User: The target is a DUF1579 domain-containing protein from Flavobacteriaceae.

Target sequence: MKTKKYGILYFAILTILLSFYGCTNKQSEIQNSLTNTEDAMKFLNGLEGKWIAVLDGDQSTYGFEYILSARDKVIIERLRTDIPTEMLTVYNLDNGILRANHFCQLQNQPNLIAVTSEDEGDLNFLCVGEVGNTKTHDELHMHGYHLMKTDSGIKVWMDMYQDGATAFQSKYELFRVDSERGQELTNLEQKH

Starting minibinder sequence: LNVTVNLEGRTPEKMREILLDAAIFALPPEYDPASPEGRAEIRRIIRALAPEFQDVDAAVDLYR

Structure prediction before any mutation:
Amino acid sequence: MKTKKYGILYFAILTILLSFYGCTNKQSEIQNSLTNTEDAMKFLNGLEGKWIAVLDGDQSTYGFEYILSARDKVIIERLRTDIPTEMLTVYNLDNGILRANHFCQLQNQPNLIAVTSEDEGDLNFLCVGEVGNTKTHDELHMHGYHLMKTDSGIKVWMDMYQDGATAFQSKYELFRVDSERGQELTNLEQKH
Amino acid sequence: LNVTVNLEGRTPEKMREILLDAAIFALPPEYDPASPEGRAEIRRIIRALAPEFQDVDAAVDLYR
């Protein structure tokens, strides 16, 4: 249940997280496994390696890479690899909270935490902290970030906020480089 | 384009910021945003994202 009629809505999101822990054992929360931090960490660890990403509805492709560090307790995500607009996200589990620290091409550093999602397989992060470097939370920043399993890879998308509201959204479909689709996309890229 | 913008309720200055950054997120990786070719492609993307927006050059010029 969601409560959204108060100026404490952000606390309600955190309270819902705490309440969710109390409710997860009695129903289908196990089937919503990517909101469980252990399962989310297992999912992120499973992403290790190189991916080719395509923007939804576009033929342009980008590199993504996931690197395990700190004895598999940290996952480093490189978004749009080997170009000047490459971004990084670092995932870790901190006192039961799965965090995502993003280093953005917008030259800010949103701090996000994993939150519940009603969509199965959706690992959902929400910006709840500072956005870093000279920017306030009213400035453009990545406010929401999602990773979702698909039959052939993963889908990721970002919700960019300004002044507390969506400014733009961006989506990628990711395929492992050595998958059939990943090889197909690599061959299309080379034709240019 | 797979990037969706929301300009409702924004000042022209804020619209320029949104359009530039959305265009860079949509920019194909072969383009360098600082190059003349990259700036031309950013301009084209901004026009595609917001066909009625008049200050396209002002938006592109925010990238330093």

All structures and binding outcomes here are predictions, with no experimental measurement behind them.

What happens when the first design swaps binder Phe25 to Val?

Model: It ranks better and becomes the parent sequence. In the binder's first helix, Phe25 lies against target Met87, Gln105, Leu106, Met158, Met160 and Phe168. The smaller Val keeps Phe168 and a backbone hydrogen bond to target Arg80, and picks up target Leu55. Binder Asp21 also gains a hydrogen bond to target Gln105. With so much packing lost, the contacts do not readily explain the improvement.

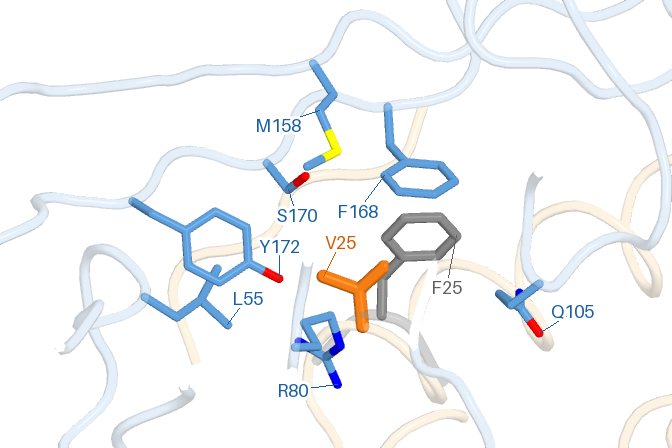
Binder Phe25 to Val, with the old side chain gray, the new one orange, and target residues including Leu55, Met158 and Phe168 blue. Only one of the repeated predictions is pictured each time, with dashes for its possible hydrogen bonds; the text follows the consensus of the predictions, so the two can differ.

User: What about swapping binder Glu17 to Asn and Val25 to Leu?

Model: This design ranks far worse, so neither swap stays. In the parent's helix, Glu17 hydrogen-bonds to target Gln162, while Val25 touches target Leu55 and Phe168. Asn may be too short, or Leu the wrong shape, but the variant cannot be placed reliably on the target.

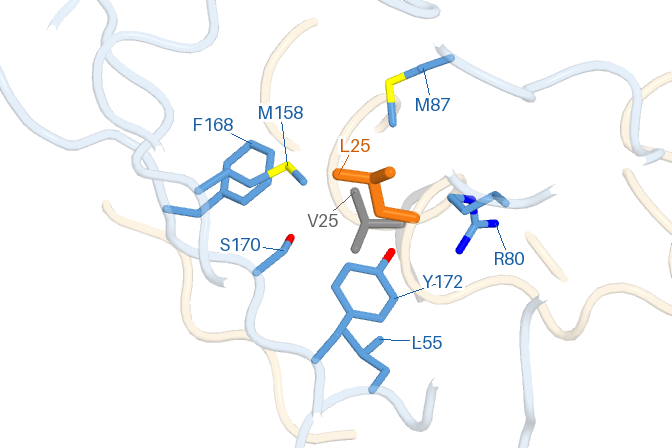
Binder Val25 to Leu near target Leu55, Met87, Met158 and Phe168.

User: And binder Glu17 to Thr with Ile24 to Glu?

Model: The pair is predicted to destabilize the complex greatly and is dropped. Thr17 touches target Leu140 but lacks the hydrogen bond to target Gln162. Further along the helix, Glu24 keeps the backbone bond to target Arg80 but loses Ile's packing against target Thr85. Either loss could matter.

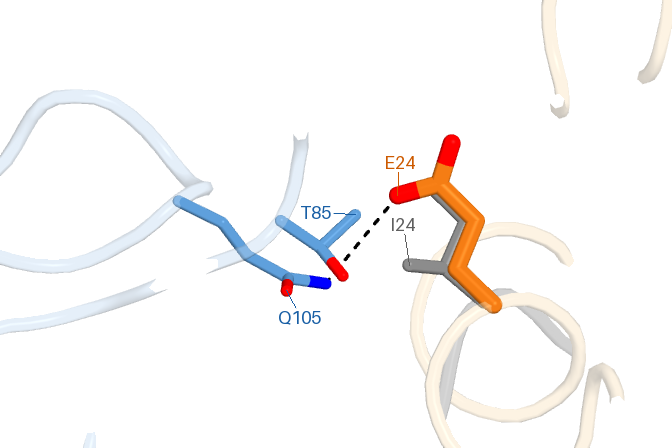
Binder Ile24 to Glu beside target Thr85 and Gln105.

User: How does binder Asn2 to Trp plus Ala22 to Met fare?

Model: It ranks far worse, leaving the parent sequence unchanged. Asn2, just before the binder's first strand, rests on target Asp56 and Gly57, and helical Ala22 sits against target Phe168. Both replacements are bulkier and may crowd the interface, though no dependable bound structure emerges to show it.

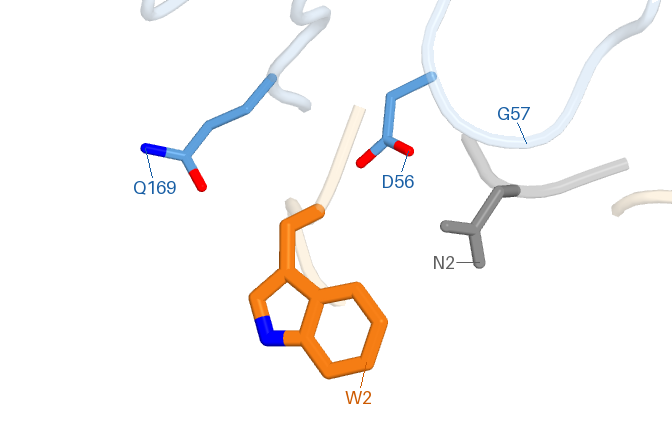
Binder Asn2 to Trp, overlaid on the parent's pose, with target Asp56, Gly57 and Gln169.

User: What comes of binder Asp21 to Trp and Pro29 to Ala?

Model: Together they are predicted to stabilize the complex, and both join Val25 in the parent sequence. On the helix, Trp21 trades Asp's hydrogen bond to target Gln105 for packing against it, and still contacts target Leu106, Leu140 and Phe168. An aromatic ring plausibly suits this largely hydrophobic patch better than a charge does. In the following loop, Ala29 keeps target Tyr62 and adds target Ile83. Binder Thr4 also regains a backbone hydrogen bond to target Gln169 that the first swap cost it. Neither swap can be credited alone.

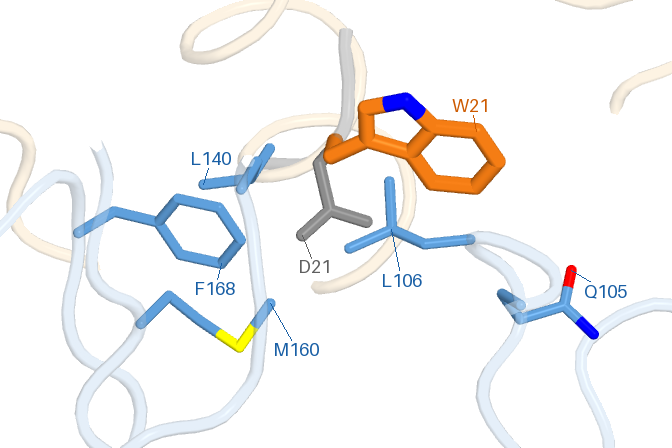
Binder Asp21 to Trp among target Gln105, Leu106, Leu140 and Phe168.

User: Suppose the binder takes Ala22 to Gly and Leu27 to Tyr?

Model: That design ranks far worse and is set aside. In the parent, Ala22 meets target Phe168, and the loop backbone at Leu27 hydrogen-bonds to target Tyr62 and Arg80. Gly removes a methyl group and tends to loosen helices, while Tyr might displace the loop. The variant's placement is too uncertain to check either idea.

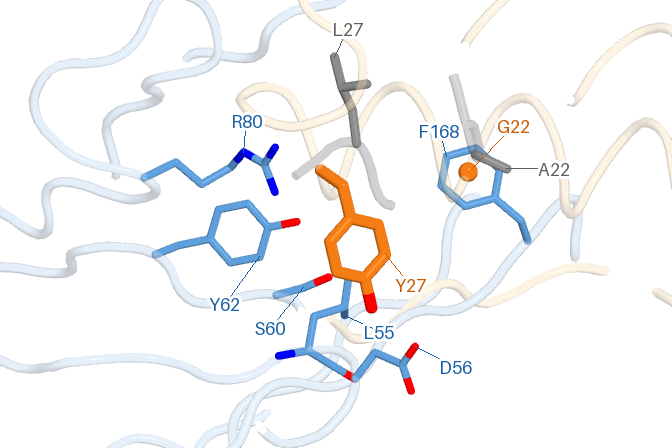
Binder Leu27 to Tyr and Ala22 to Gly, overlaid on the parent's pose, with target Tyr62, Arg80 and Phe168.

User: What does binder Ala29 to Gly do?

Model: It is predicted to destabilize the complex, so Ala stays. Ala29 nestles against target Tyr62 and Ile83, whereas Gly only grazes them and target Thr61. The loop probably loses a small hydrophobic contact and becomes more flexible.

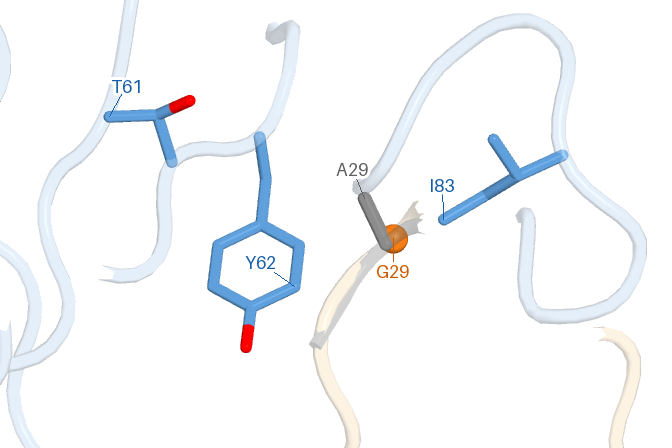
Binder Ala29 to Gly beside target Thr61, Tyr62 and Ile83.

User: And binder Val5 to Gly?

Model: The design ranks worse, and the parent keeps Val. This strand residue only brushes target Ala167 and Phe168, and Gly makes no lasting contact. Contacts gained elsewhere, such as binder Ile24 with target Thr85, do not make up for the swap. Branched Val favors strands, so it may help by holding the backbone in shape.

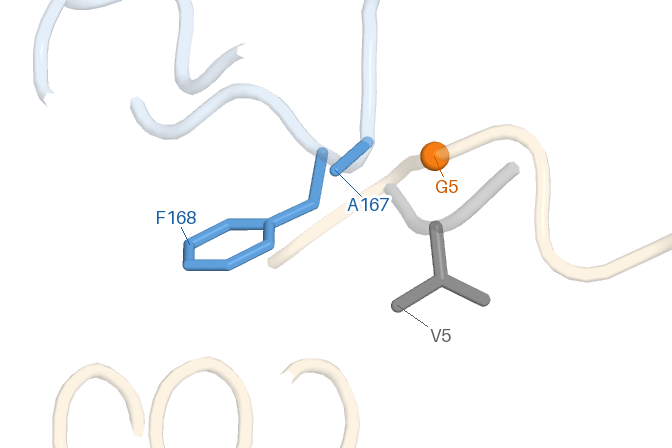
Binder Val5 to Gly near target Ala167 and Phe168.

User: How about binder Asn2 to Met?

Model: It ranks about the same and is not carried forward. In the current parent, Asn2 leans on target Leu55. Met makes only glancing contact with target Leu55, Asp56, Gln169, Ser170 and Lys171, suggesting that this end of the binder tolerates a flexible side chain without benefiting from it.

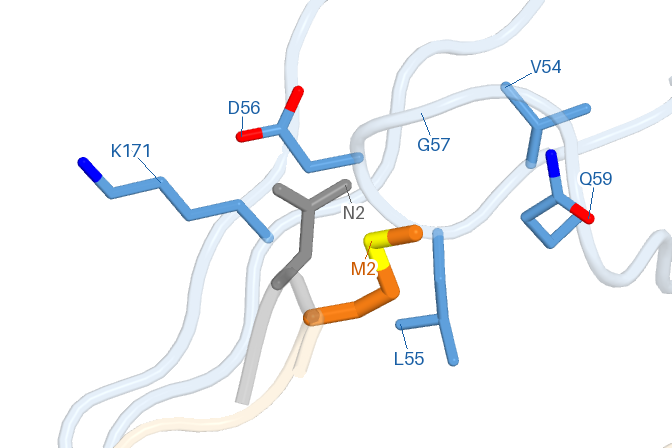
Binder Asn2 to Met with target Leu55, Asp56 and Lys171.

User: What follows from binder Pro28 to Arg?

Model: A large destabilization of the complex is predicted, so Pro remains. Pro28 lies in the loop after the helix, only lightly touching target Ser60 and Tyr62, and the Arg variant has no trustworthy docked arrangement. Proline's rigid ring may set the loop's shape, or Arg may simply not fit.

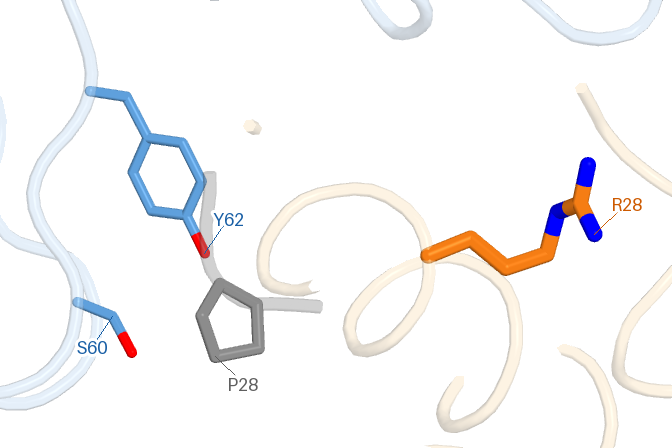
Binder Pro28 to Arg, overlaid on the parent's pose, beside target Ser60 and Tyr62.

User: Where does binder Ile18 to Tyr rank?

Model: Far worse than the parent sequence, which stands. Ile18 reaches from the helix to target Gln162 and Ala167. A long aromatic ring may be too large for that space, although the variant's contacts cannot be modelled with confidence.

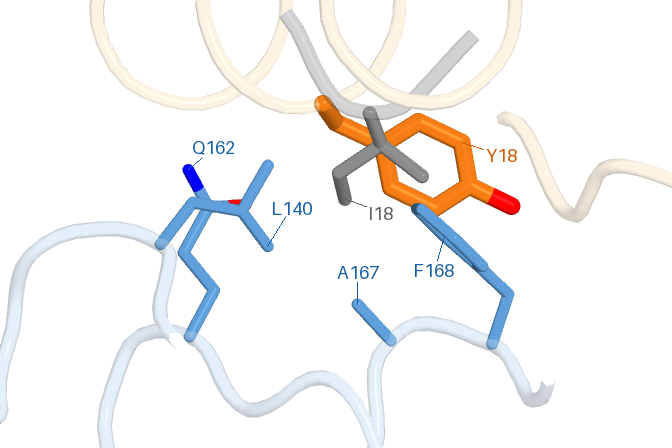
Binder Ile18 to Tyr among target Leu140, Gln162, Ala167 and Phe168.

User: What about binder Lys14 to Phe together with Ile24 to Ala?

Model: These swaps are predicted to destabilize the complex severely, and neither is kept. On the parent's helix, Lys14 contacts target Gln162 and forms a salt bridge with target Asp163, while the Ile24 backbone bonds to target Arg80. Phe cannot supply that charge, but with two swaps and no reliable bound model, the cause stays open.

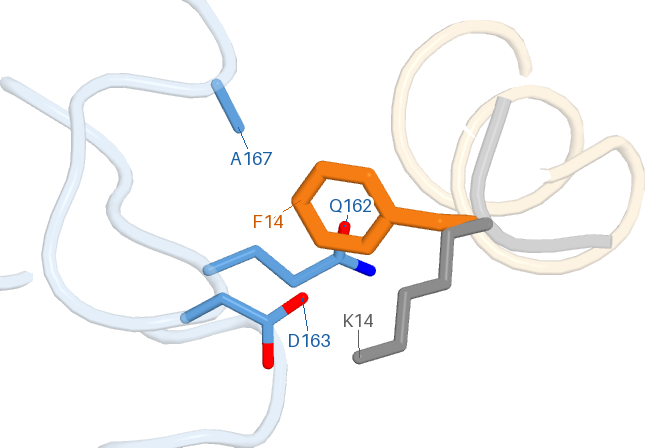
Binder Lys14 to Phe, overlaid on the parent's pose, with target Gln162, Asp163 and Ala167.

User: How does binder Val25 to Tyr turn out?

Model: It ranks better, and Tyr25 enters the parent sequence alongside Trp21 and Ala29. Val offers packing against target Phe168 and a backbone bond to target Arg80. Tyr gives up that bond but spans target Met87, Gln105, Met158, Phe168 and Ser170. Binder Asn2 gains hydrogen bonds to target Ser170 and Lys171, while binder Leu27 loses target Arg80 and binder Ala29 loses target Ile83.

Ring size alone is an unlikely explanation, since Phe ranks below Val in the first design. Tyr's hydroxyl may suit the polar rim of this patch, or the intervening swaps may change how a ring fits.

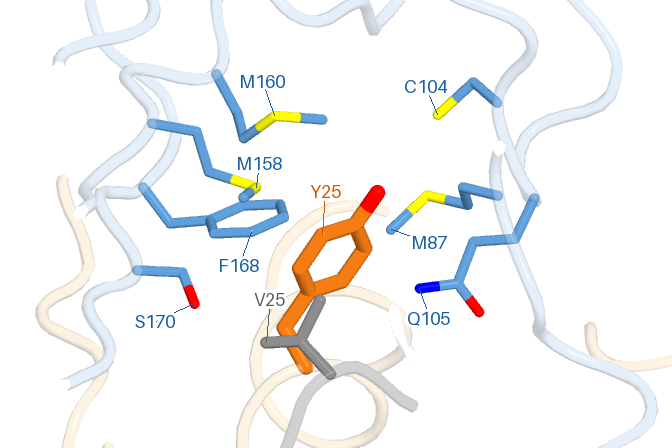
Binder Val25 to Tyr among target Met87, Gln105, Met158, Phe168 and Ser170.

User: And binder Arg10 to Ala?

Model: This design ranks far worse, so Arg is retained. From the loop between strand and helix, Arg10 hydrogen-bonds to the backbone of target Gln162, Ala165 and Thr166. Ala holds no steady contact there. Binder Asn2 also loses its new hydrogen bonds, and binder Ile18 comes away from target Gln162. Arg's long reach and multiple donors probably anchor the wider interface.

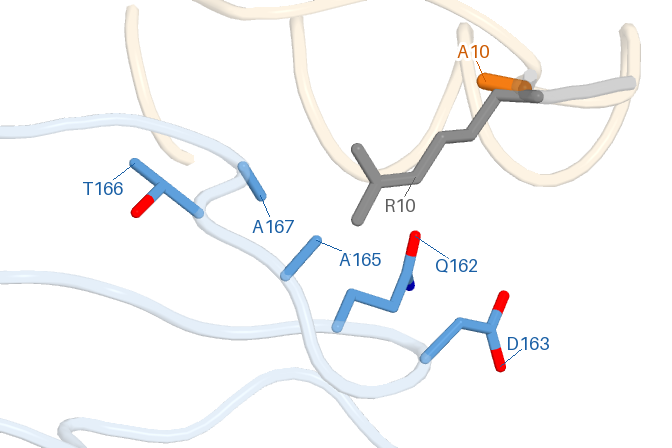
Binder Arg10 to Ala near target Gln162, Ala165 and Thr166.

User: What is the effect of binder Ile24 to Val?

Model: The ranking is essentially unchanged, and the parent keeps Ile. Here Ile24 only skims target Tyr62, Arg80 and Gln105, and Val is similarly peripheral, near target Arg80, Thr85 and Gln105. Trimming one carbon seems to cost little.

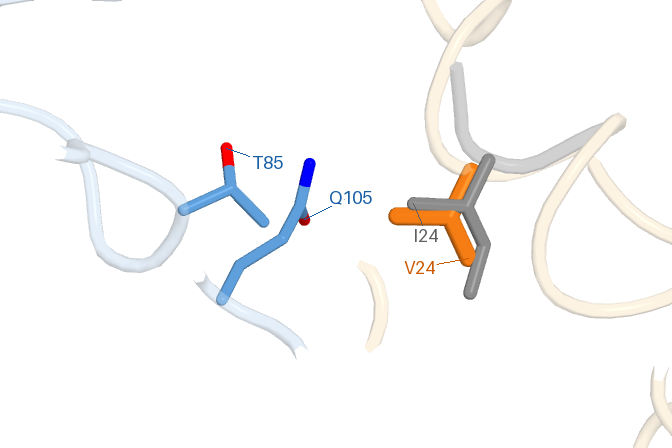
Binder Ile24 to Val beside target Thr85 and Gln105.

User: Which design is best overall, and what does this target want from a binder?

Model: The best carries Asp21 to Trp, Phe25 to Tyr and Pro29 to Ala. It ranks far better than the start, and its interface is predicted with confidence.

Its sequence is: LNVTVNLEGRTPEKMREILLWAAIYALPAEYDPASPEGRAEIRRIIRALAPEFQDVDAAVDLYR

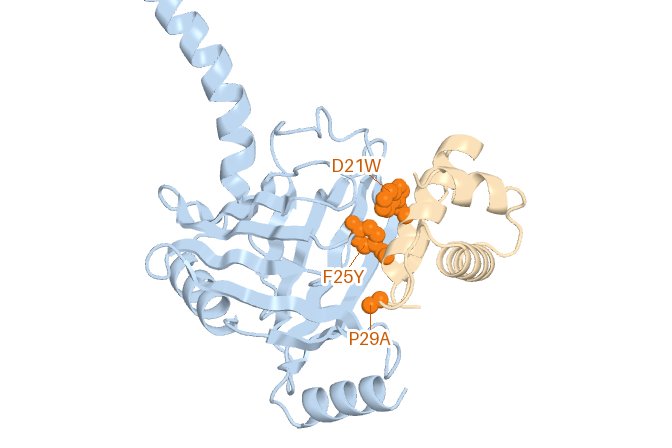
The whole final complex, with the target pale blue, the binder pale orange, and side chains that differ from the start as orange spheres.

The predictions favor a binder strand whose backbone, through Asn2, Thr4 and Asn6, pairs with target Lys171, Gln169 and Ala167. Binder Val3 adds packing on target Phe168 and Ser170, and binder Arg10 supplies hydrogen-bond donors to the target backbone nearby.

On the binder's helix, they favor aromatic Trp21 and Tyr25 over the hydrophobic surface around target Phe168, with aliphatic Ile18 and small Ala22 alongside. Long, polar Lys14 and Glu17 meet target Gln162, though the evidence for them, as for Trp21 and Ala22, comes from paired swaps. In the following binder loop, they favor Pro28 and a small side chain at position 29 against target Tyr62.

Binder positions 2 and 24 tolerate Met and Val respectively. The predictions argue against shortening Arg10 to Ala, putting Tyr at 18 or Arg at 28, and introducing Gly at 5 or 29.